# Fitting a helical minibinder to an AbiEi antitoxin domain

The surface covered by the binder was largely helical, with hydrophobic side chains alongside polar loops and a histidine on a strand. It belonged to an AbiEi antitoxin C-terminal domain-containing protein from Mycobacteriaceae.

Target sequence: MPSTAAALDPMPEDQYLRYRLDVIALDVAGLVRGAGGWLYHRASTGWDVQVLVPPNQNLRPLQILGVHAADLETELAVPEGDAAGHGLAVFADALVTDPRIRRRVQLALRRSLTEVVLWGERWPVAVDQRLSTVQHLPTVAGRAFKRQALAAAGADASADGPEIFRSDQKHCLPVNSDLVPVD

Starting minibinder, 91 residues: SRRNRRRLREVREELEEALRLVEEFDPGDFDADRLRKDLHEELIRAGLERADRADEDDEDAIRELERQVEEVERDVRNALRQMRREQRRRR

A model of the two together, with the target as the first chain:
Amino acid sequence: MPSTAAALDPMPEDQYLRYRLDVIALDVAGLVRGAGGWLYHRASTGWDVQVLVPPNQNLRPLQILGVHAADLETELAVPEGDAAGHGLAVFADALVTDPRIRRRVQLALRRSLTEVVLWGERWPVAVDQRLSTVQHLPTVAGRAFKRQALAAAGADASADGPEIFRSDQKHCLPVNSDLVPVD
Amino acid sequence: SRRNRRRLREVREELEEALRLVEEFDPGDFDADRLRKDLHEELIRAGLERADRADEDDEDAIRELERQVEEVERDVRNALRQMRREQRRRR
Repeated sequence: MPSTAAALDPMPEDQYLRYRLDVIALDVAGLVRGAGGWLYHRASTGWDVQVLVPPNQNLRPLQILGVHAADLETELAVPEGDAAGHGLAVFADALVTDPRIRRRVQLALRRSLTEVVLWGERWPVAVDQRLSTVQHLPTVAGRAFKRQALAAAGADASADGPEIFRSDQKHCLPVNSDLVPVD
Repeated sequence: SRRNRRRLREVREELEEALRLVEEFDPGDFDADRLRKDLHEELIRAGLERADRADEDDEDAIRELERQVEEVERDVRNALRQMRREQRRRR
């Protein structure tokens, strides 16, 4: 995000702090299906959104949503304590698959400085105790961008419904209100 | 009412300004930026059509249009900022 300071003094843009959301997913199409509207919204409101996926994924859907991609294995090689961001979103099946991911989520839940968000249907019971069900209602623009990202991914899914997550926002410092409780 | 006609005029003016800003953005050769630009233009034009067809006696519809305009203006500004930032990084 450029600023007046950057224009007057050519400082590196990485000196300007932005909220960071790290997203761990097993594939791009599933991510867009479950969270595409929310990712668009976070990126469009100024968050630095980085998606960690296995190699050889079709990244065009992420480019459409305005989010960055990085290699999951490379990022998991970094010590857990040094990688904390302001948000951590994880596909729940990845918790079952990889203990490194499970440890990162568990650490984030204990520290209460990182908003933890999960989507999917399966996760360990211990993680579930700290979480409540929330949703993102995509905006008109969010649905339109999700639809295009789904098409780019070759996915046959609707862009129009609410996106459902499990989150620890009740136990964490206040964060963006784009995830609301489900009644 | 004359007040509501003024509100609808203001909605149109804000959408037209947002459209001008998006139309001036040069996506270069990056297909995703071209698609994002075109999509924002399409959404703004749909908003203009809704404003042109709005019933000036429908207070709730006008209020909803005003809310949508605020969202569109914010989304467009942030998207253009983001796309320009990413263009510099890809160079």

The binder's second helix lay against target Ile64, Ala141, Ala144 and Phe145, while its third reached target Ser44, Gly66, His68 and Thr139. All structures and binding outcomes were computed, not measured. Each variant carried replacements in the best binder so far, called the template.

## The second helix and its surroundings

The first variant combined Val11 to Ala with Asp31 to Glu. Val11 had no lasting target contact, and Asp31 only grazed target Arg60. The predicted outcome was a loss of binding. Glu31 formed a salt bridge with Arg60, so the contacts did not explain the loss; Ala11 may have weakened the binder's own packing.

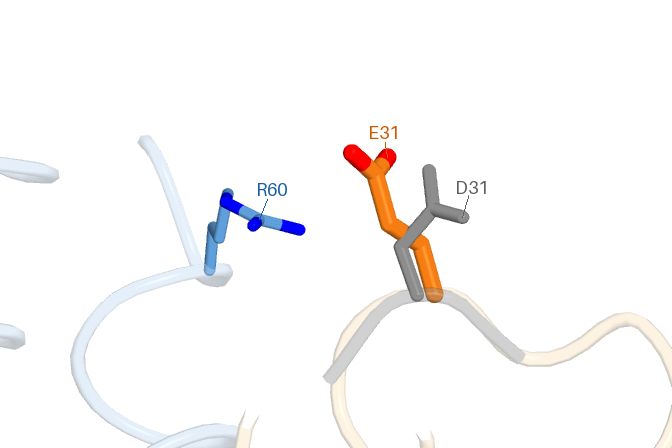
Asp31 to Glu beside target Arg60, with the old side chain gray, the new one orange and target residues blue. These views use one predicted model apiece and draw its polar contacts as dashes; the text counts only contacts that most of the models share.

Ala32 to Ser and Leu39 to Phe altered residues resting on target Gln63 and on target Phe145 and Gln148, respectively. Put simply, the pair was predicted to make the binder stick far less tightly. No reliable pose emerged, perhaps because the ring was awkward to fit in leucine's place.

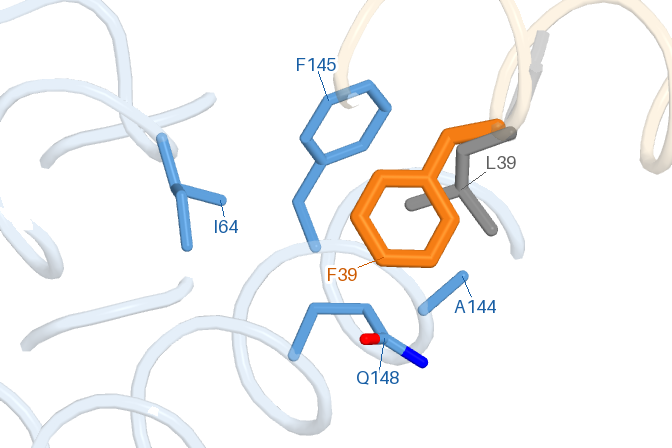
Leu39 to Phe, overlaid on the earlier pose, among target Ile64, Ala144, Phe145 and Gln148.

Ala32 to Ser, at target Gln63, was next paired with Glu56 to Pro, in a loop without steady target contact. The modelled effect was to improve binding, and this variant became the template. Ser32 still touched Gln63, but the binder shifted. Its Arg36 and Glu71 gained hydrogen bonds to the target backbone at Ile64 and Val140, and its His40 gained one to target Tyr40, while some other contacts lapsed. Proline may have stiffened the loop, although neither replacement was tested alone.

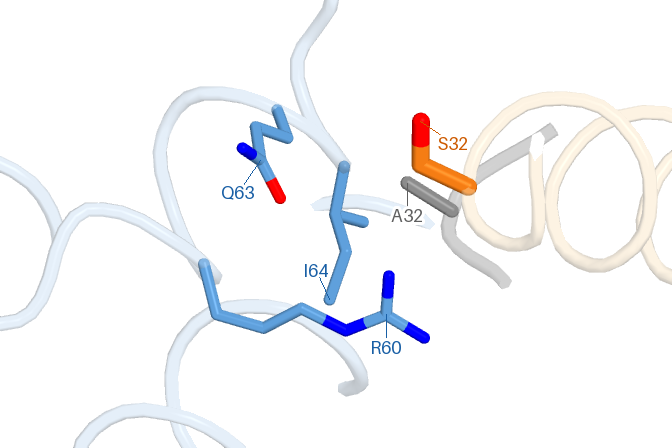
Ala32 to Ser near target Arg60, Gln63 and Ile64.

His40 to Ile came with Gln82 to Leu. His40 had contacted target Tyr40 and Phe145, while Gln82 had touched target Ala43 and Ser44 and hydrogen-bonded to the Gly66 backbone. The prediction was a much looser binder. Ile40 still met Phe145, but Leu82 made little contact and the pose moved. Neither new side chain could hydrogen-bond, a plausible cost especially at position 82.

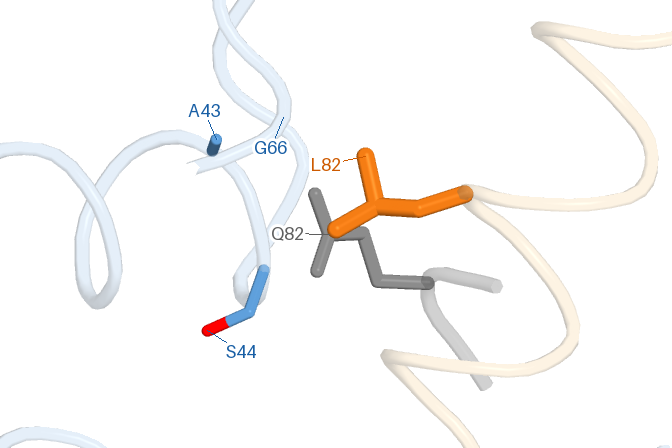
Gln82 to Leu beside target Ala43, Ser44 and Gly66.

Asp31 to Phe and Leu39 to Ser replaced the template's salt-bridge partner for target Arg60 and its leucine against target Phe145 and Gln148. The computed outcome was a large loss of binding. The binder could not be placed with confidence. Removing the charge, shrinking the hydrophobic side chain, or both could have been responsible.

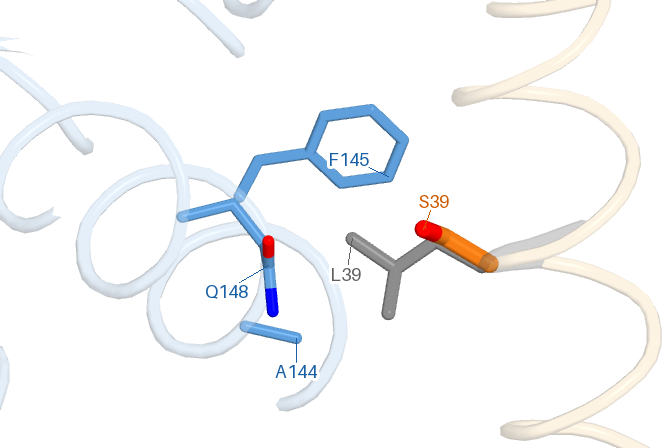
Leu39 to Ser, overlaid on the earlier pose, near target Ala144, Phe145 and Gln148.

Leu39 to Phe, facing target Phe145 and Gln148, was then combined with Glu70 to Arg, at a position without steady contact. This binder was expected to stick far less tightly. Again no dependable pose was found, casting suspicion on the phenylalanine shared with the earlier variant.

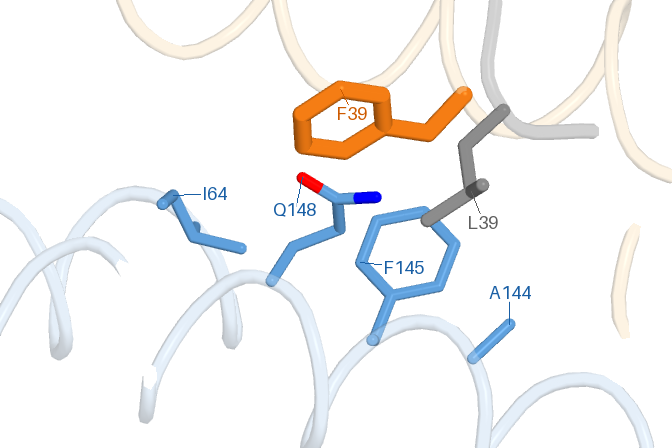
Leu39 to Phe among target Ile64, Ala144, Phe145 and Gln148.

## The polar face of the third helix

Gln68 to Asn and Glu86 to Asp shortened two side chains. Gln68 had brushed target Val140, and Glu86 had hydrogen-bonded to target His68. The predicted effect was to reduce binding sharply. Asn68 remained marginal, while Asp86 scarcely reached His68, suggesting that charge without sufficient length could not hold that bond.

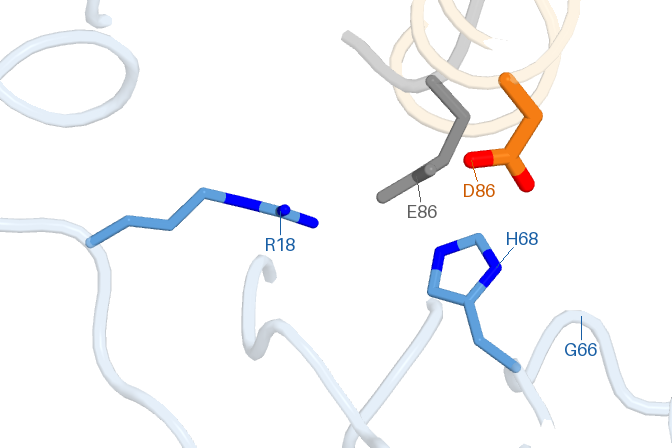
Glu86 to Asp near target Arg18, Gly66 and His68.

Glu71 to Val was paired with Arg85 to Asn. Glu71 had engaged target Thr139 and the Val140 backbone; Arg85 had lain against the like-charged target Arg18. The pair made a looser binder in the model. Asn85 hydrogen-bonded to target Glu13, but Val71 lost steady contact and the pose shifted, which may have outweighed any relief of charge repulsion.

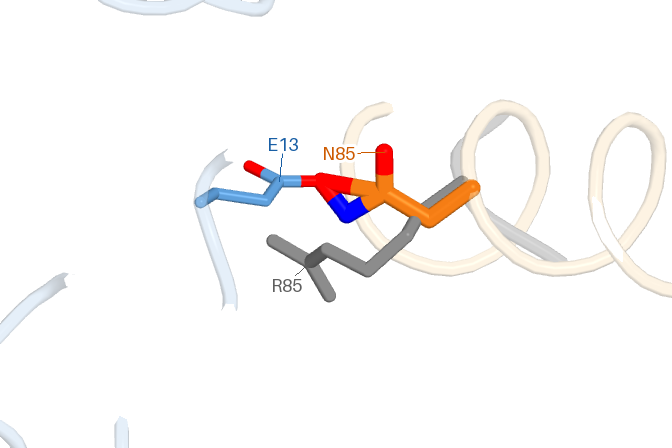
Arg85 to Asn beside target Glu13, with the old binder overlaid on the new pose.

Ala79 to Gly and Glu86 to Phe changed a residue skimming target Tyr40 and Ser44, and the partner of target His68. The outcome was a predicted loss of binding. Gly79 made no stable contact, and Phe86 hardly met His68. The missing hydrogen bond and glycine's tendency to loosen helices were both plausible causes.

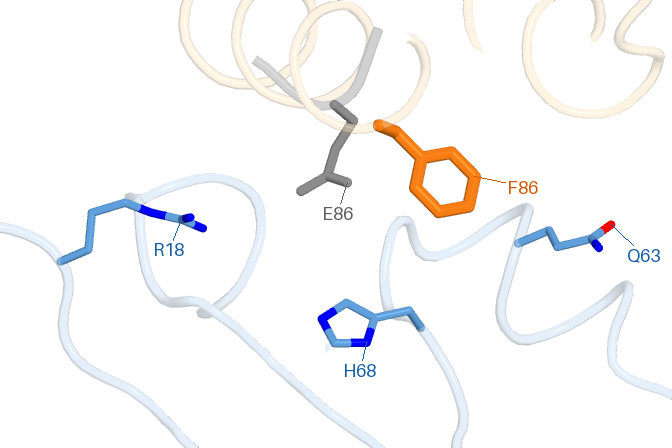
Glu86 to Phe near target Arg18, Gln63 and His68.

## Along the target helix from Val140 to Gln148

Leu43 to Phe accompanied Arg88 to Tyr. Leu43 had sat on target Ala141 and Ala144, whereas Arg88 only grazed target Glu13 and Asp14. Put simply, the binder was predicted to stick much less tightly. It had no convincing pose, possibly because a ring could not fit where the helices approached closely.

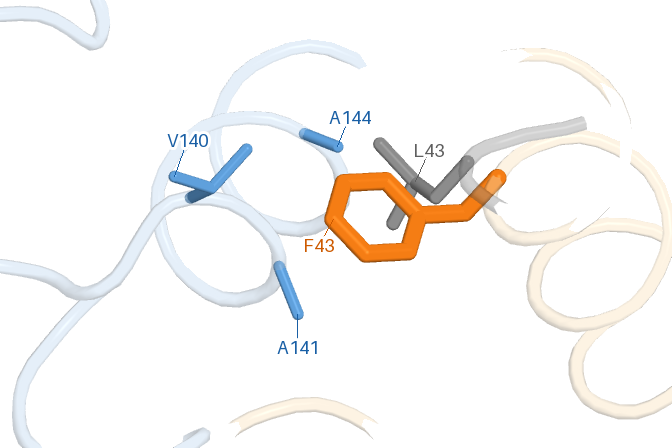
Leu43 to Phe against target Val140, Ala141 and Ala144.

Ser32 to Asp and Glu71 to Tyr altered the contacts with target Gln63 and with target Thr139 and Val140, respectively. Their computed effect was to reduce binding greatly. Asp32 stayed on Gln63, but Tyr71 settled on target Ala141, and the hydrogen bonds from binder positions 36, 40 and 71 disappeared. The bulky tyrosine may have displaced the binder.

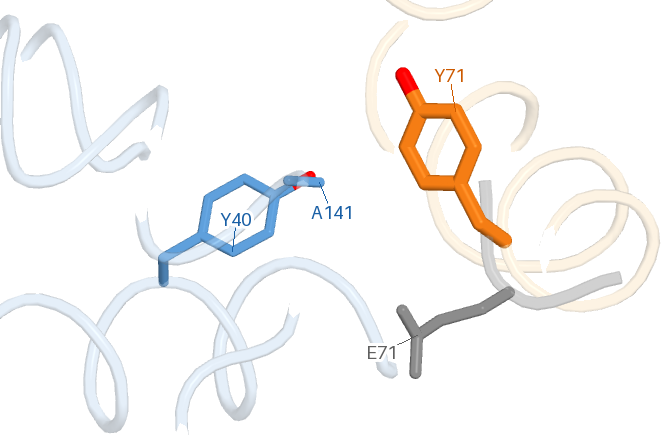
Glu71 to Tyr near target Tyr40 and Ala141, with the old binder overlaid on the new pose.

His40 to Phe and Glu71 to Met replaced residues that lay on target Phe145 and Thr139 and hydrogen-bonded to target Tyr40 and Val140. The prediction was a tighter binder, which became the template. Both new side chains kept the packing and gave up the hydrogen bonds. In a shifted pose, binder Phe30 met target Gln63, binder Arg74 met target Thr45, and binder Asp75 hydrogen-bonded to Tyr40 instead of Thr139. Hydrophobic packing probably compensated, though the credit could not be divided.

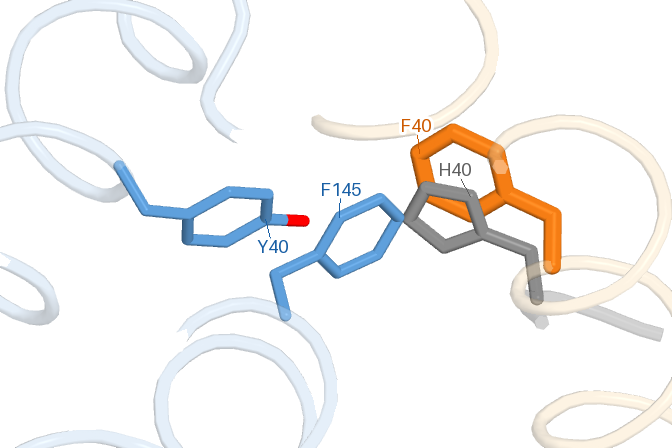
His40 to Phe beside target Tyr40 and Phe145.

Leu39 to Tyr and Glu86 to Leu revisited the contacts with target Phe145 and Gln148 and with target His68. The modelled outcome was a large loss of binding. No trustworthy pose remained to explain it, but a bulky ring and a forfeited hydrogen bond were reasonable suspects.

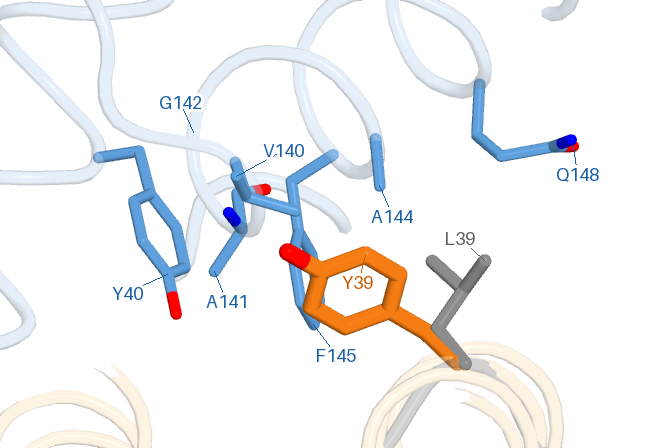
Leu39 to Tyr, overlaid on the earlier pose, among target residues including Tyr40, Ala144, Phe145 and Gln148.

Leu39 to Phe, at target Phe145 and Gln148, was next joined by Met71 to Glu, at target Thr139. The binder was expected to stick far less tightly. This time a pose was obtained: Glu71 kept Thr139 and Phe39 additionally reached target Ile64, but binder Leu43 left target Ala144 and binder Phe30 left target Gln63. The ring apparently fitted only at the expense of packing elsewhere.

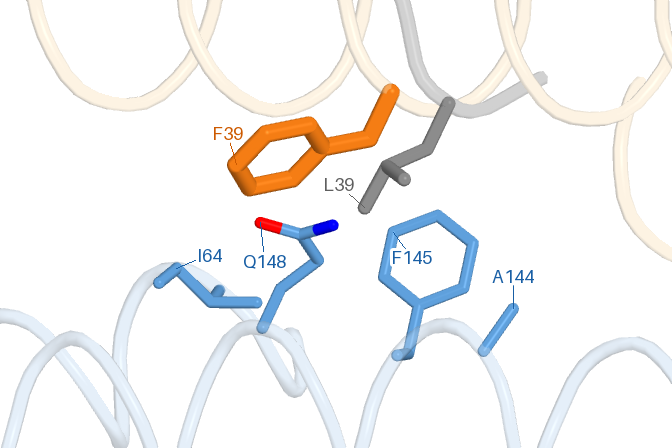
Leu39 to Phe beside target Ile64, Ala144, Phe145 and Gln148.

Gln68 to Glu and Met71 to Glu changed a residue brushing target Val140 and another resting on target Thr139. The predicted effect was to reduce binding. Glu68 lay against Val140 and Glu71 retained Thr139, so the contacts offered no clear explanation. Partly burying two charges may have been costly.

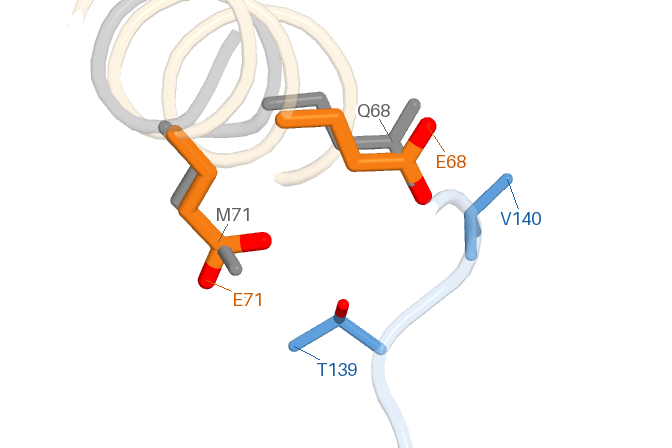
Met71 to Glu and Gln68 to Glu near target Thr139 and Val140.

Phe40 to Val and Glu86 to Ala trimmed the side chains contacting target Phe145 and His68. By computation, they made a much looser binder. Val40 only skimmed Phe145, Ala86 had no steady partner, and the pose shifted. Both side chains were probably too short.

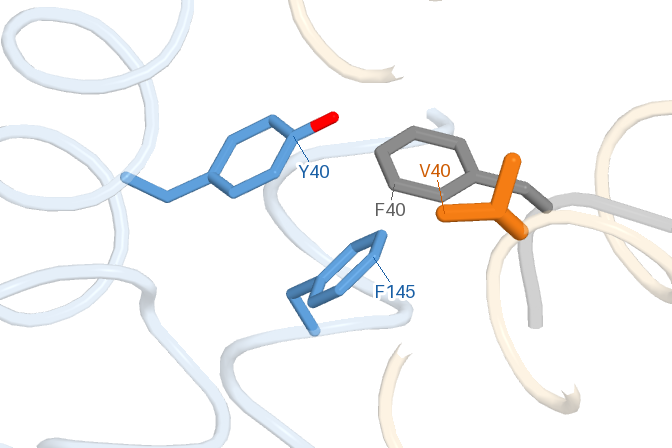
Phe40 to Val near target Tyr40 and Phe145.

## The whole interface

The best design carried Ala32 to Ser, His40 to Phe, Glu56 to Pro and Glu71 to Met. It had a confidently modelled interface and was predicted to bind better than the start.

Final sequence: SRRNRRRLREVREELEEALRLVEEFDPGDFDSDRLRKDLFEELIRAGLERADRADPDDEDAIRELERQVEMVERDVRNALRQMRREQRRRR

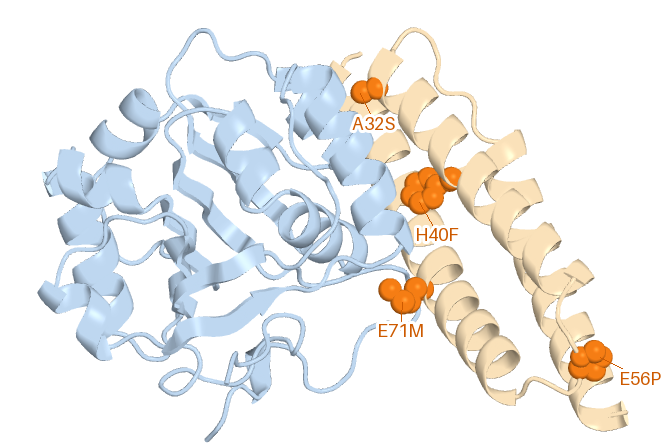
The final complex, with the target pale blue, the binder pale orange and side chains that differ from the start as orange spheres.

The predictions favored a hydrophobic second-helix face, with binder Leu35, Leu39, Phe40 and Leu43 covering target Ile64, Ala141, Ala144 and Phe145. They also favored flexible Met71 against target Thr139, introduced together with Phe40, and Ser32 together with Pro56. Polar binder residues completed the interface: Arg36, Asn78 and Gln82 hydrogen-bonded to the target backbone, Asp75 to target Tyr40 and Ser44, and Glu86 to target His68.

Because replacements came in pairs, each preference remained an inference. Within that limit, the predictions argued against rings at binder positions 39 and 43, serine at 39, valine or isoleucine at 40, valine or tyrosine at 71, and giving up the long, hydrogen-bonding side chains at 82 and 86.